Swaps in a minibinder against SixA

The target was the phosphohistidine phosphatase SixA from Idiomarina.

Target sequence: MRLYIMRHGHAVLPLSTQSDEERRLTPEGEQEVVTTATWLAQKAGQLDSCLVSPYIRAQQTATVAMGCVNTNSRNDVRELTPDTDPGKALTAVAAEIEAHNYQQVLLVSHMPLVSYLVHEIDRSKQPPIFPTGGIAVMEFDPQSLRGTFEQLMAAERCVV

Starting binder: NEEAERLIRLVRIMFRQGFSYEEILIELYYMRLSVPTITEEVMREALKEVEELFREEGRRRRRRR

This is the structural model for those sequences.
């Protein structure tokens, strides 16, 4: 199946009284997501689901992305928070994919977890550094928890 | 410490990809905000690696010129 792994768009720095979980996208972060999600719409056509971290900046990223790429469903996955062990996160994602037999899924999460997930799936590749709004394209087998890292698309590299 | 090793690996990758000193520090700051297991000790190890990489790069550039 096709798994697309996305880092949330650029987010505000926290004010001294705000928690990290409450950080919101900047206008520039929203535009980054529009750019890469428009590219994703051309590449994938339609997604079966968007699996997204409960953090506000990931939720906003998923909302913006789903406005650009047709997506049939959306589910919050607690194991997609930035501090989650990558093996635990991958197991949770694989279970959701298998339960619904999804063929194309967008995953919205955070650095460093997105970098570690790519390496967990394809151990022949070093962990990629995700720019904000960047999308890694994976072939993924949810039964073996393995696959292939094909490319990372960044907003500044999207032409047209 | 496994968290330190993972973070230092990311620092080295960022350096090899041409990230500036400031760009690496900004990424480390964002990770520290979000990941409680990136303790003060883990952060010090990562920052030490950043300093070593840029010091060595400075020496290499001077020798080539």
């Amino acid at each position: 199946m096709r798994l697309y792994i996305m880092r949330h768009g650029h987010a505000v720095l926290p004010l001294s009284t705000q928690s990290d979980e409450e950080r919101r996208l900047t206008p520039e972060g929203e535009q980054e997501v529009v750019t890469t999600a428009t590219w994703l719409a051309q590449k994938a056509g339609q997604l079966d689901s968007c699996l997204v971290s409960p953090y506000i900046r990931a939720q906003q990223t998923a909302t913006v992305a789903m406005g650009c790429v047709n997506t049939n469903s959306r589910n919050d996955v607690r194991e997609l928070t930035p501090d989650t062990d990558p093996g635990k996160a991958l197991t949770a994602v694989a279970a959701e994919i298998e339960a619904h037999n999804y063929q194309q899924v967008l995953l919205v999460s955070h650095m460093p977890l997105v970098s570690y997930l790519v390496h967990e799936i394809d151990r022949s590749k070093q962990p990629p550094i995700f720019p904000t709004g960047g999308i890694a394209v994976m072939e993924f087998d949810p039964q073996s928890l393995r696959g292939t890292f094909e490319q990372l698309m960044a907003a500044e590299r999207c032409v047209v | 410490n496994e968290e330190a090793e993972r973070l230092i690996r990311l620092v080295r990758i960022m350096f090899r990809q041409g990230f500036s000193y400031e760009e690496i520090l900004i990424e480390l700051y964002y990770m520290r905000l979000s990941v409680p297991t990136i303790t003060e000790e883990v952060m010090r190890e990562a920052l030490k690696e950043v300093e070593e990489l840029f010091r060595e790069e400075g020496r290499r550039r001077r020798r080539r010129r």

Every structure and binding effect described here was computed, and none was measured.

The first mutant put glutamate in place of the binder's Tyr29 and arginine in place of Leu33, both in helix 2. Tyr29 had no lasting target contact, while Leu33 lay against the target's Pro14. The predictions suggested that the pair may render the binder far less potent than the baseline, the starting design. No reliable pose emerged. An arginine near the target's Arg23 could have been repelled, though either swap might have been responsible.

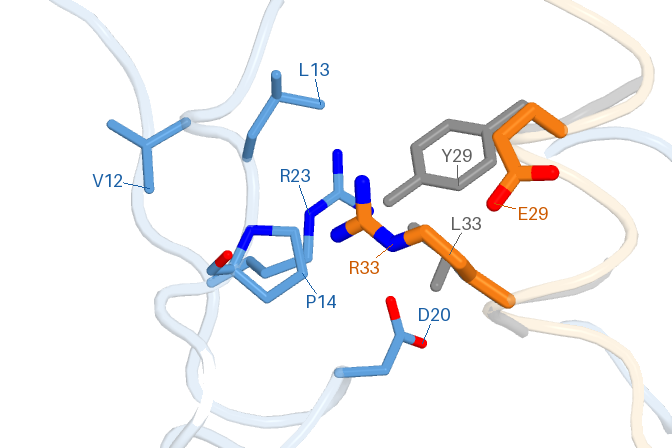
Leu33 to arginine and Tyr29 to glutamate, overlaid on the earlier pose near the target's Pro14 and Arg23, with old side chains gray, new ones orange and target residues blue. Here and below, any dashes link polar atoms that lie close in one sampled model; the discussion ignores those that don't recur across predictions.

Glycine in place of Arg62 came next, at a helix 3 position with no steady hold on the target. This variant showed essentially unchanged predicted binding and was not kept. The glycine made no contact either.

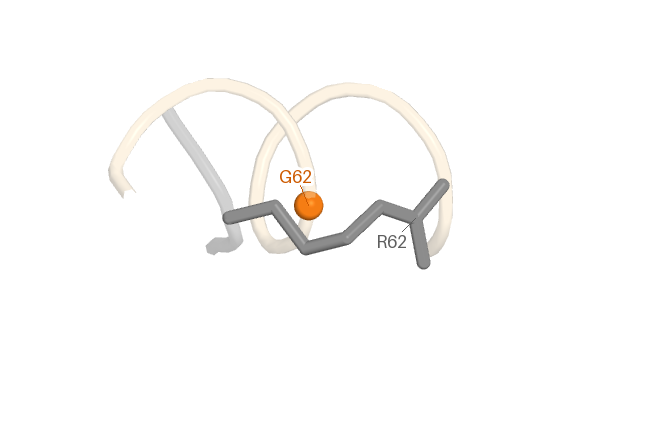
Arg62 to glycine, with no target residue close enough to draw.

The next mutant had arginine in place of Glu3, histidine for Arg6, isoleucine for Leu33 and asparagine for Ser34. In helix 1, Glu3 had grazed the target's Tyr116, and Arg6 had rested on Pro86 and Tyr116. Leu33 had touched Pro14, while Ser34 had hydrogen-bonded to the target's Asp20 and Arg57 and sat against Pro82. After these swaps, the predicted affinity was much lower, with no dependable placement. Disturbing both helices at once may have cost too much.

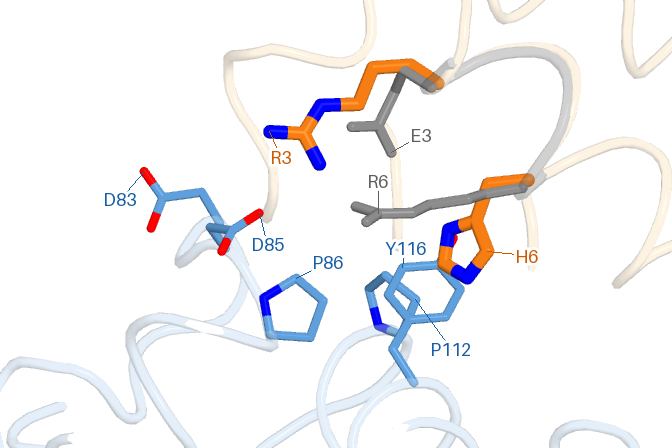
Arg6 to histidine and Glu3 to arginine, overlaid on the earlier pose near the target's Asp85, Pro86 and Tyr116.

Alanine in place of Tyr30, whose ring lay on the target's Leu13 and Arg23, was paired with asparagine in place of the hydrogen-bonding Ser34. This binder was predicted to underperform the baseline badly, and its pose was uncertain. Asparagine can form hydrogen bonds, but perhaps not in the space a serine occupies; the lost ring could also have mattered.

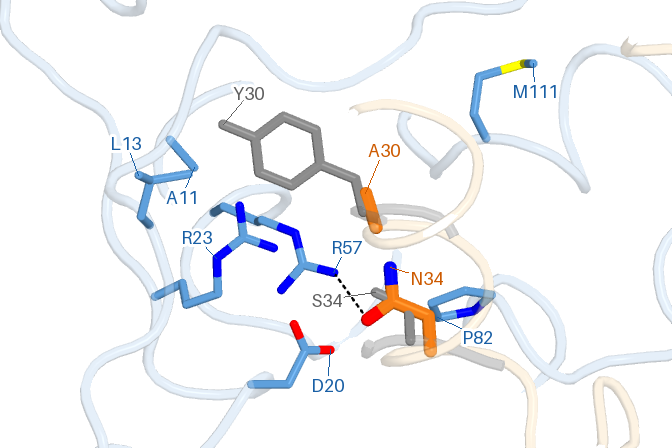
Ser34 to asparagine and Tyr30 to alanine, near the target's Leu13, Asp20, Arg23 and Arg57.

Another mutant put glutamate in place of Arg6, over the target's Pro86 and Tyr116, and asparagine in place of Arg16, which had hydrogen-bonded to Gln126 from farther along helix 1. The computed consequence was greatly weakened binding, without a credible pose. Glutamate would have brought negative charge toward the target's Asp85, a plausible penalty that could not be separated from shortening Arg16.

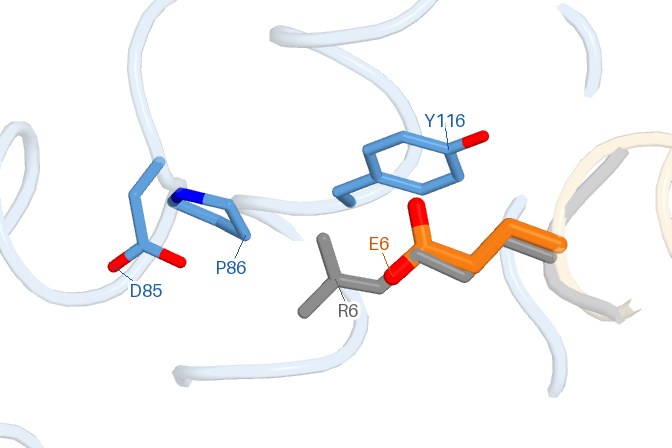
Arg6 to glutamate, overlaid on the earlier pose beside the target's Asp85, Pro86 and Tyr116.

Leucine in place of Gln17 came with isoleucine for Tyr30, valine for Ser34 and tyrosine for Val35. Gln17 had brushed the target's Gln126 and Ile129, Tyr30 had covered Leu13 and Arg23, and Ser34 had bonded to Asp20 and Arg57. Val35, in the loop after helix 2, had nestled against Pro82, Asp83 and Pro112. By prediction, these swaps may make the binder far less potent. It could not be placed with confidence. Valine lacks serine's hydroxyl, and a tyrosine may have crowded the loop.

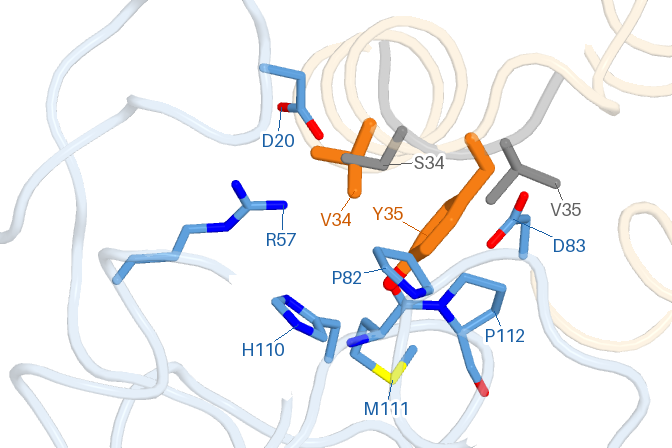
Val35 to tyrosine and Ser34 to valine, overlaid on the earlier pose near the target's Asp20, Arg57, Pro82 and Pro112.

Methionine in place of Leu33 was tried alone, at the contact with the target's Pro14. The variant showed about the same modelled binding, so the baseline stood. Methionine also lay on Pro14, suggesting that another nonpolar side chain could do the job.

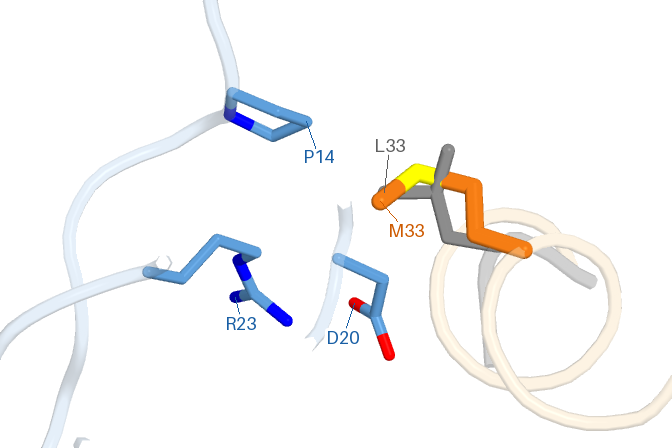
Leu33 to methionine, near the target's Pro14, Asp20 and Arg23.

Phenylalanine then went in place of Met14, which touched the target's Ile129 from helix 1, and tyrosine in place of Ser34, the partner of Asp20 and Arg57. After this, the expected affinity was far lower, and no convincing complex formed in the model. Tyrosine carries its hydroxyl much farther out than serine and probably could not fit the same site, although the phenylalanine may have contributed.

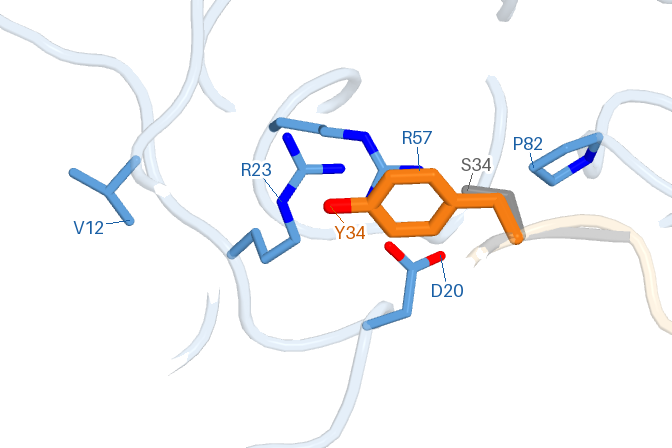
Ser34 to tyrosine, overlaid on the earlier pose near the target's Asp20, Arg57 and Pro82.

Isoleucine in place of Leu33, against the target's Pro14, was also tried alone. This binder roughly matched the baseline in the predictions and was not retained. Isoleucine preserved the Pro14 contact, making it an unlikely sole cause of the earlier loss when it accompanied swaps at Glu3, Arg6 and Ser34.

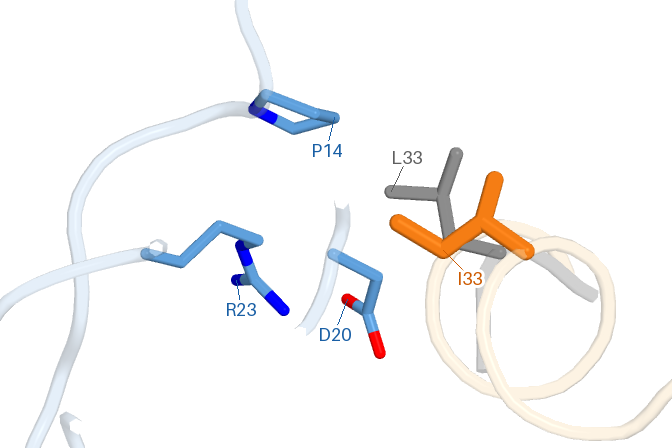
Leu33 to isoleucine, near the target's Pro14, Asp20 and Arg23.

The following mutant had alanine in place of Glu3, serine for Arg6, glycine for Leu7 and glutamine for Glu27. Glu3 and Leu7 had only skimmed the target's Tyr116, Arg6 had leaned on it and Pro86, and Glu27 in helix 2 had formed a salt bridge with the target's Arg7. The predicted consequence was severely weakened binding, with no trustworthy pose. Lost packing, a neutralized salt bridge and a helix-loosening glycine were all possible causes.

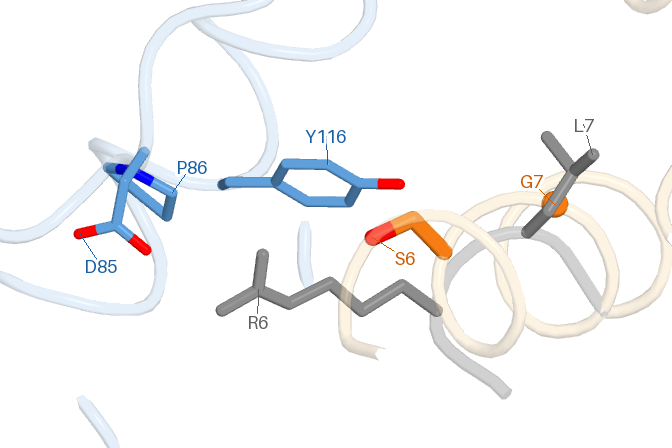
Arg6 to serine and Leu7 to glycine, overlaid on the earlier pose near the target's Asp85, Pro86 and Tyr116.

Asparagine in place of Arg9 was combined with aspartate in place of Tyr30. Arg9, in helix 1, had hydrogen-bonded to the target's His119 and touched Pro127, while Tyr30 had lain on Leu13 and Arg23. The modelling indicated that these swaps may render the binder more potent, and this mutant became the baseline. Asn9 only grazed Pro127, but Asp30 formed salt bridges with the target's Arg7 and Arg23. That basic patch seemed to suit a carboxylate better than a ring, though neither swap was tested alone.

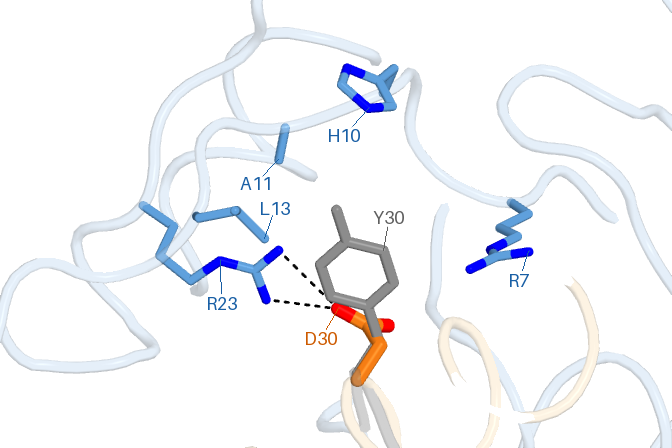
Tyr30 to aspartate, near the target's Arg7, Leu13 and Arg23.

On that background came tyrosine in place of Phe19, alanine for Leu33, arginine for Thr37 and lysine for Glu57. Phe19, in the loop after helix 1, had touched the target's Ile129, and Leu33 its Pro14; the binder's Thr37 and Glu57 had no stable contacts. The variant showed improved predicted binding, and all four swaps were carried forward. Tyr19 and Ala33 kept the old contacts, and Lys57 in helix 3 made none. Arg37 reached from its loop to lie against the target's Asp83 and hydrogen-bond to its backbone, a plausible but unproven source of the gain.

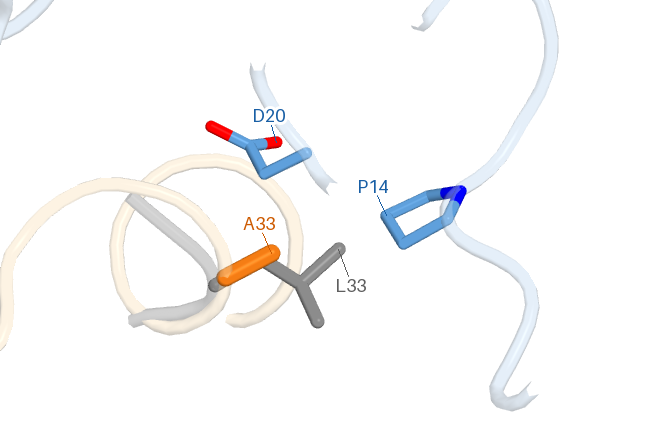
Leu33 to alanine, near the target's Pro14 and Asp20.

Glycine in place of Arg62, still out of steady contact, was tried again on the new baseline. Afterward the computed affinity was about the same, and the swap was dropped. Gly62 made no lasting contact, and the binder's Arg6 lost its touch on the target's Pro86 at no evident cost.

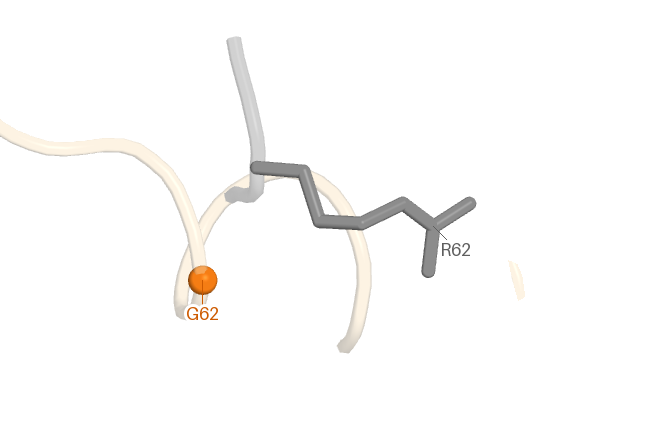
Arg62 to glycine, with no target residue within drawing range.

Next were glutamine in place of Arg6, leucine for Ile13, asparagine for Glu27 and alanine for Ser34. Arg6 had rested on the target's Pro86 and Tyr116, and Ile13 in helix 1 on Gln126, Pro127 and Ile129. Glu27 had paired with Arg7, and Ser34 with Asp20 and Arg57. This binder was predicted to fall far short of the baseline and had no secure pose. Alanine would hardly crowd a serine site, so the missing hydroxyl may have mattered, as may any of the other swaps.

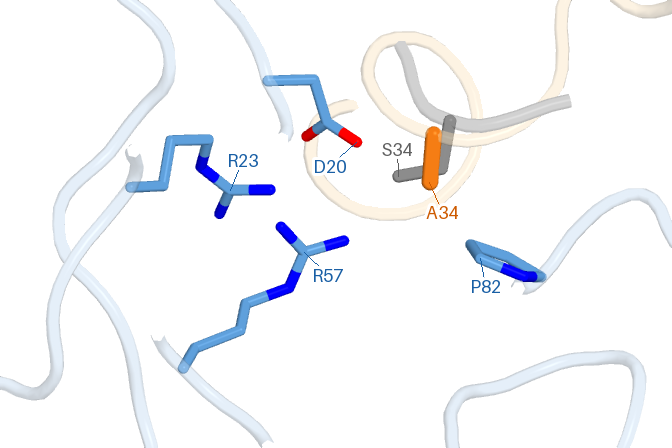
Ser34 to alanine, near the target's Asp20, Arg23, Arg57 and Pro82.

Isoleucine in place of Arg6 then came with glutamine for Ile13, histidine for Ala33 and glutamate for Ser34. The old residues had met the target at Pro86 and Tyr116, around Pro127, at Pro14, and at Asp20 and Arg57, respectively. The modelled consequence was much weaker binding, with the placement unresolved. Glutamine put a polar group on a largely nonpolar patch, and glutamate may have been too long and too near Asp20.

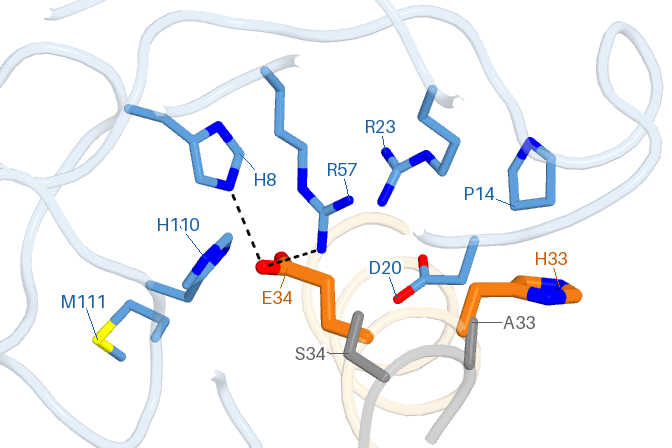
Ser34 to glutamate and Ala33 to histidine, near the target's Pro14, Asp20, Arg23 and Arg57.

Arginine in place of Lys48 accompanied glycine in place of Arg62, both at helix 3 positions without steady target contacts. The predictions suggested these may leave the binder about equally potent, and the baseline stayed. Neither new residue engaged the target, consistent with this helix lying outside the interface.

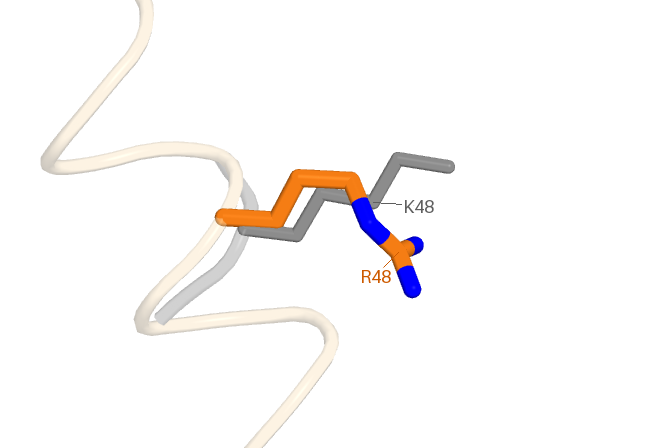
Lys48 to arginine, with no target residue near enough to show.

Methionine went in place of Glu3, which had lightly touched the target's Tyr116. This variant showed improved predicted binding and became the baseline. Met3 itself had no steady contact, but the binder's Arg6 gained a salt bridge with the target's Asp85 and a backbone hydrogen bond with Tyr116. Meanwhile, the binder's Glu2 came close to the like-charged Asp85, and Val35 left Pro112. The benefit seemed indirect: removing a nearby carboxylate may have freed Arg6 to pair with the target.

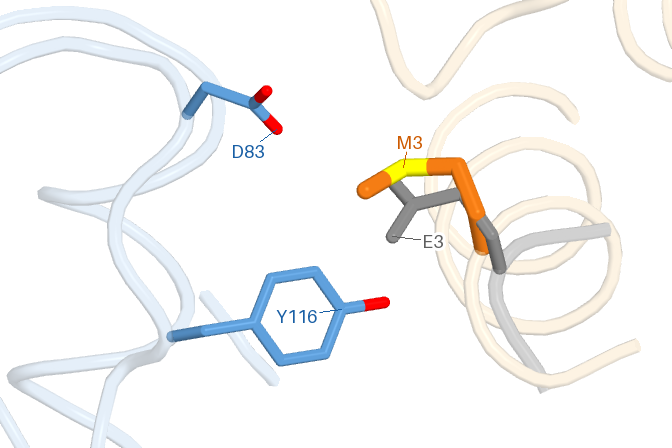
Glu3 to methionine, near the target's Asp83 and Tyr116.

That mutant was the best overall, with a confidently modelled interface and far better predicted binding than the start. It carried Met3, Asn9, Tyr19, Asp30, Ala33, Arg37 and Lys57.

Final binder: NEMAERLINLVRIMFRQGYSYEEILIELYDMRASVPRITEEVMREALKEVEELFREKGRRRRRRR

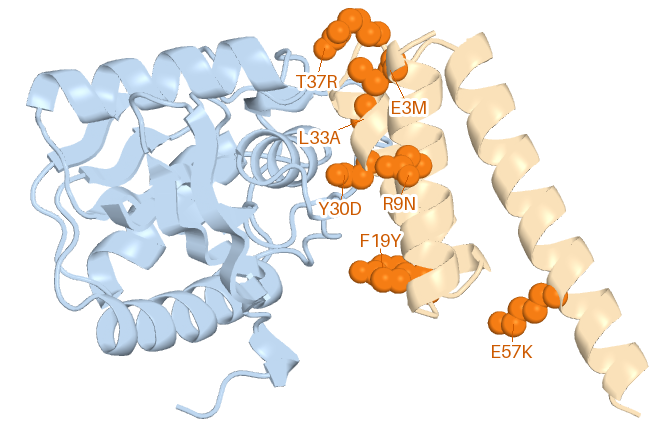
The final complex, with the target pale blue, the binder pale orange and the side chains that differ from the start as orange spheres.

For this target, the predictions favored acidic residues at binder positions 27 and 30, facing the target's Arg7 and Arg23, and arginines at 6 and 37, which in the final model formed salt bridges with Asp85 and Asp83. They favored a serine at 34 to bond with Asp20 and Arg57. Nonpolar packing supplied most of the rest: the binder's Leu10, Ile13, Met14 and Tyr19 around the target's Ile129, Met31 on Met111 and Pro112, and Val35 and Pro36 by Asp83. The binder's Asn9 ended up hydrogen-bonded to Tyr116. Position 33 accepted nonpolar residues of several sizes against Pro14, and position 3 did better with methionine than glutamate.

The main thing to avoid was replacing Ser34 or Arg6. Every mutant that did so was predicted to bind far worse, although each carried other swaps too. The same caution, on thinner evidence, applied to removing the charge of Glu27, replacing Ile13, or putting arginine or histidine at 33.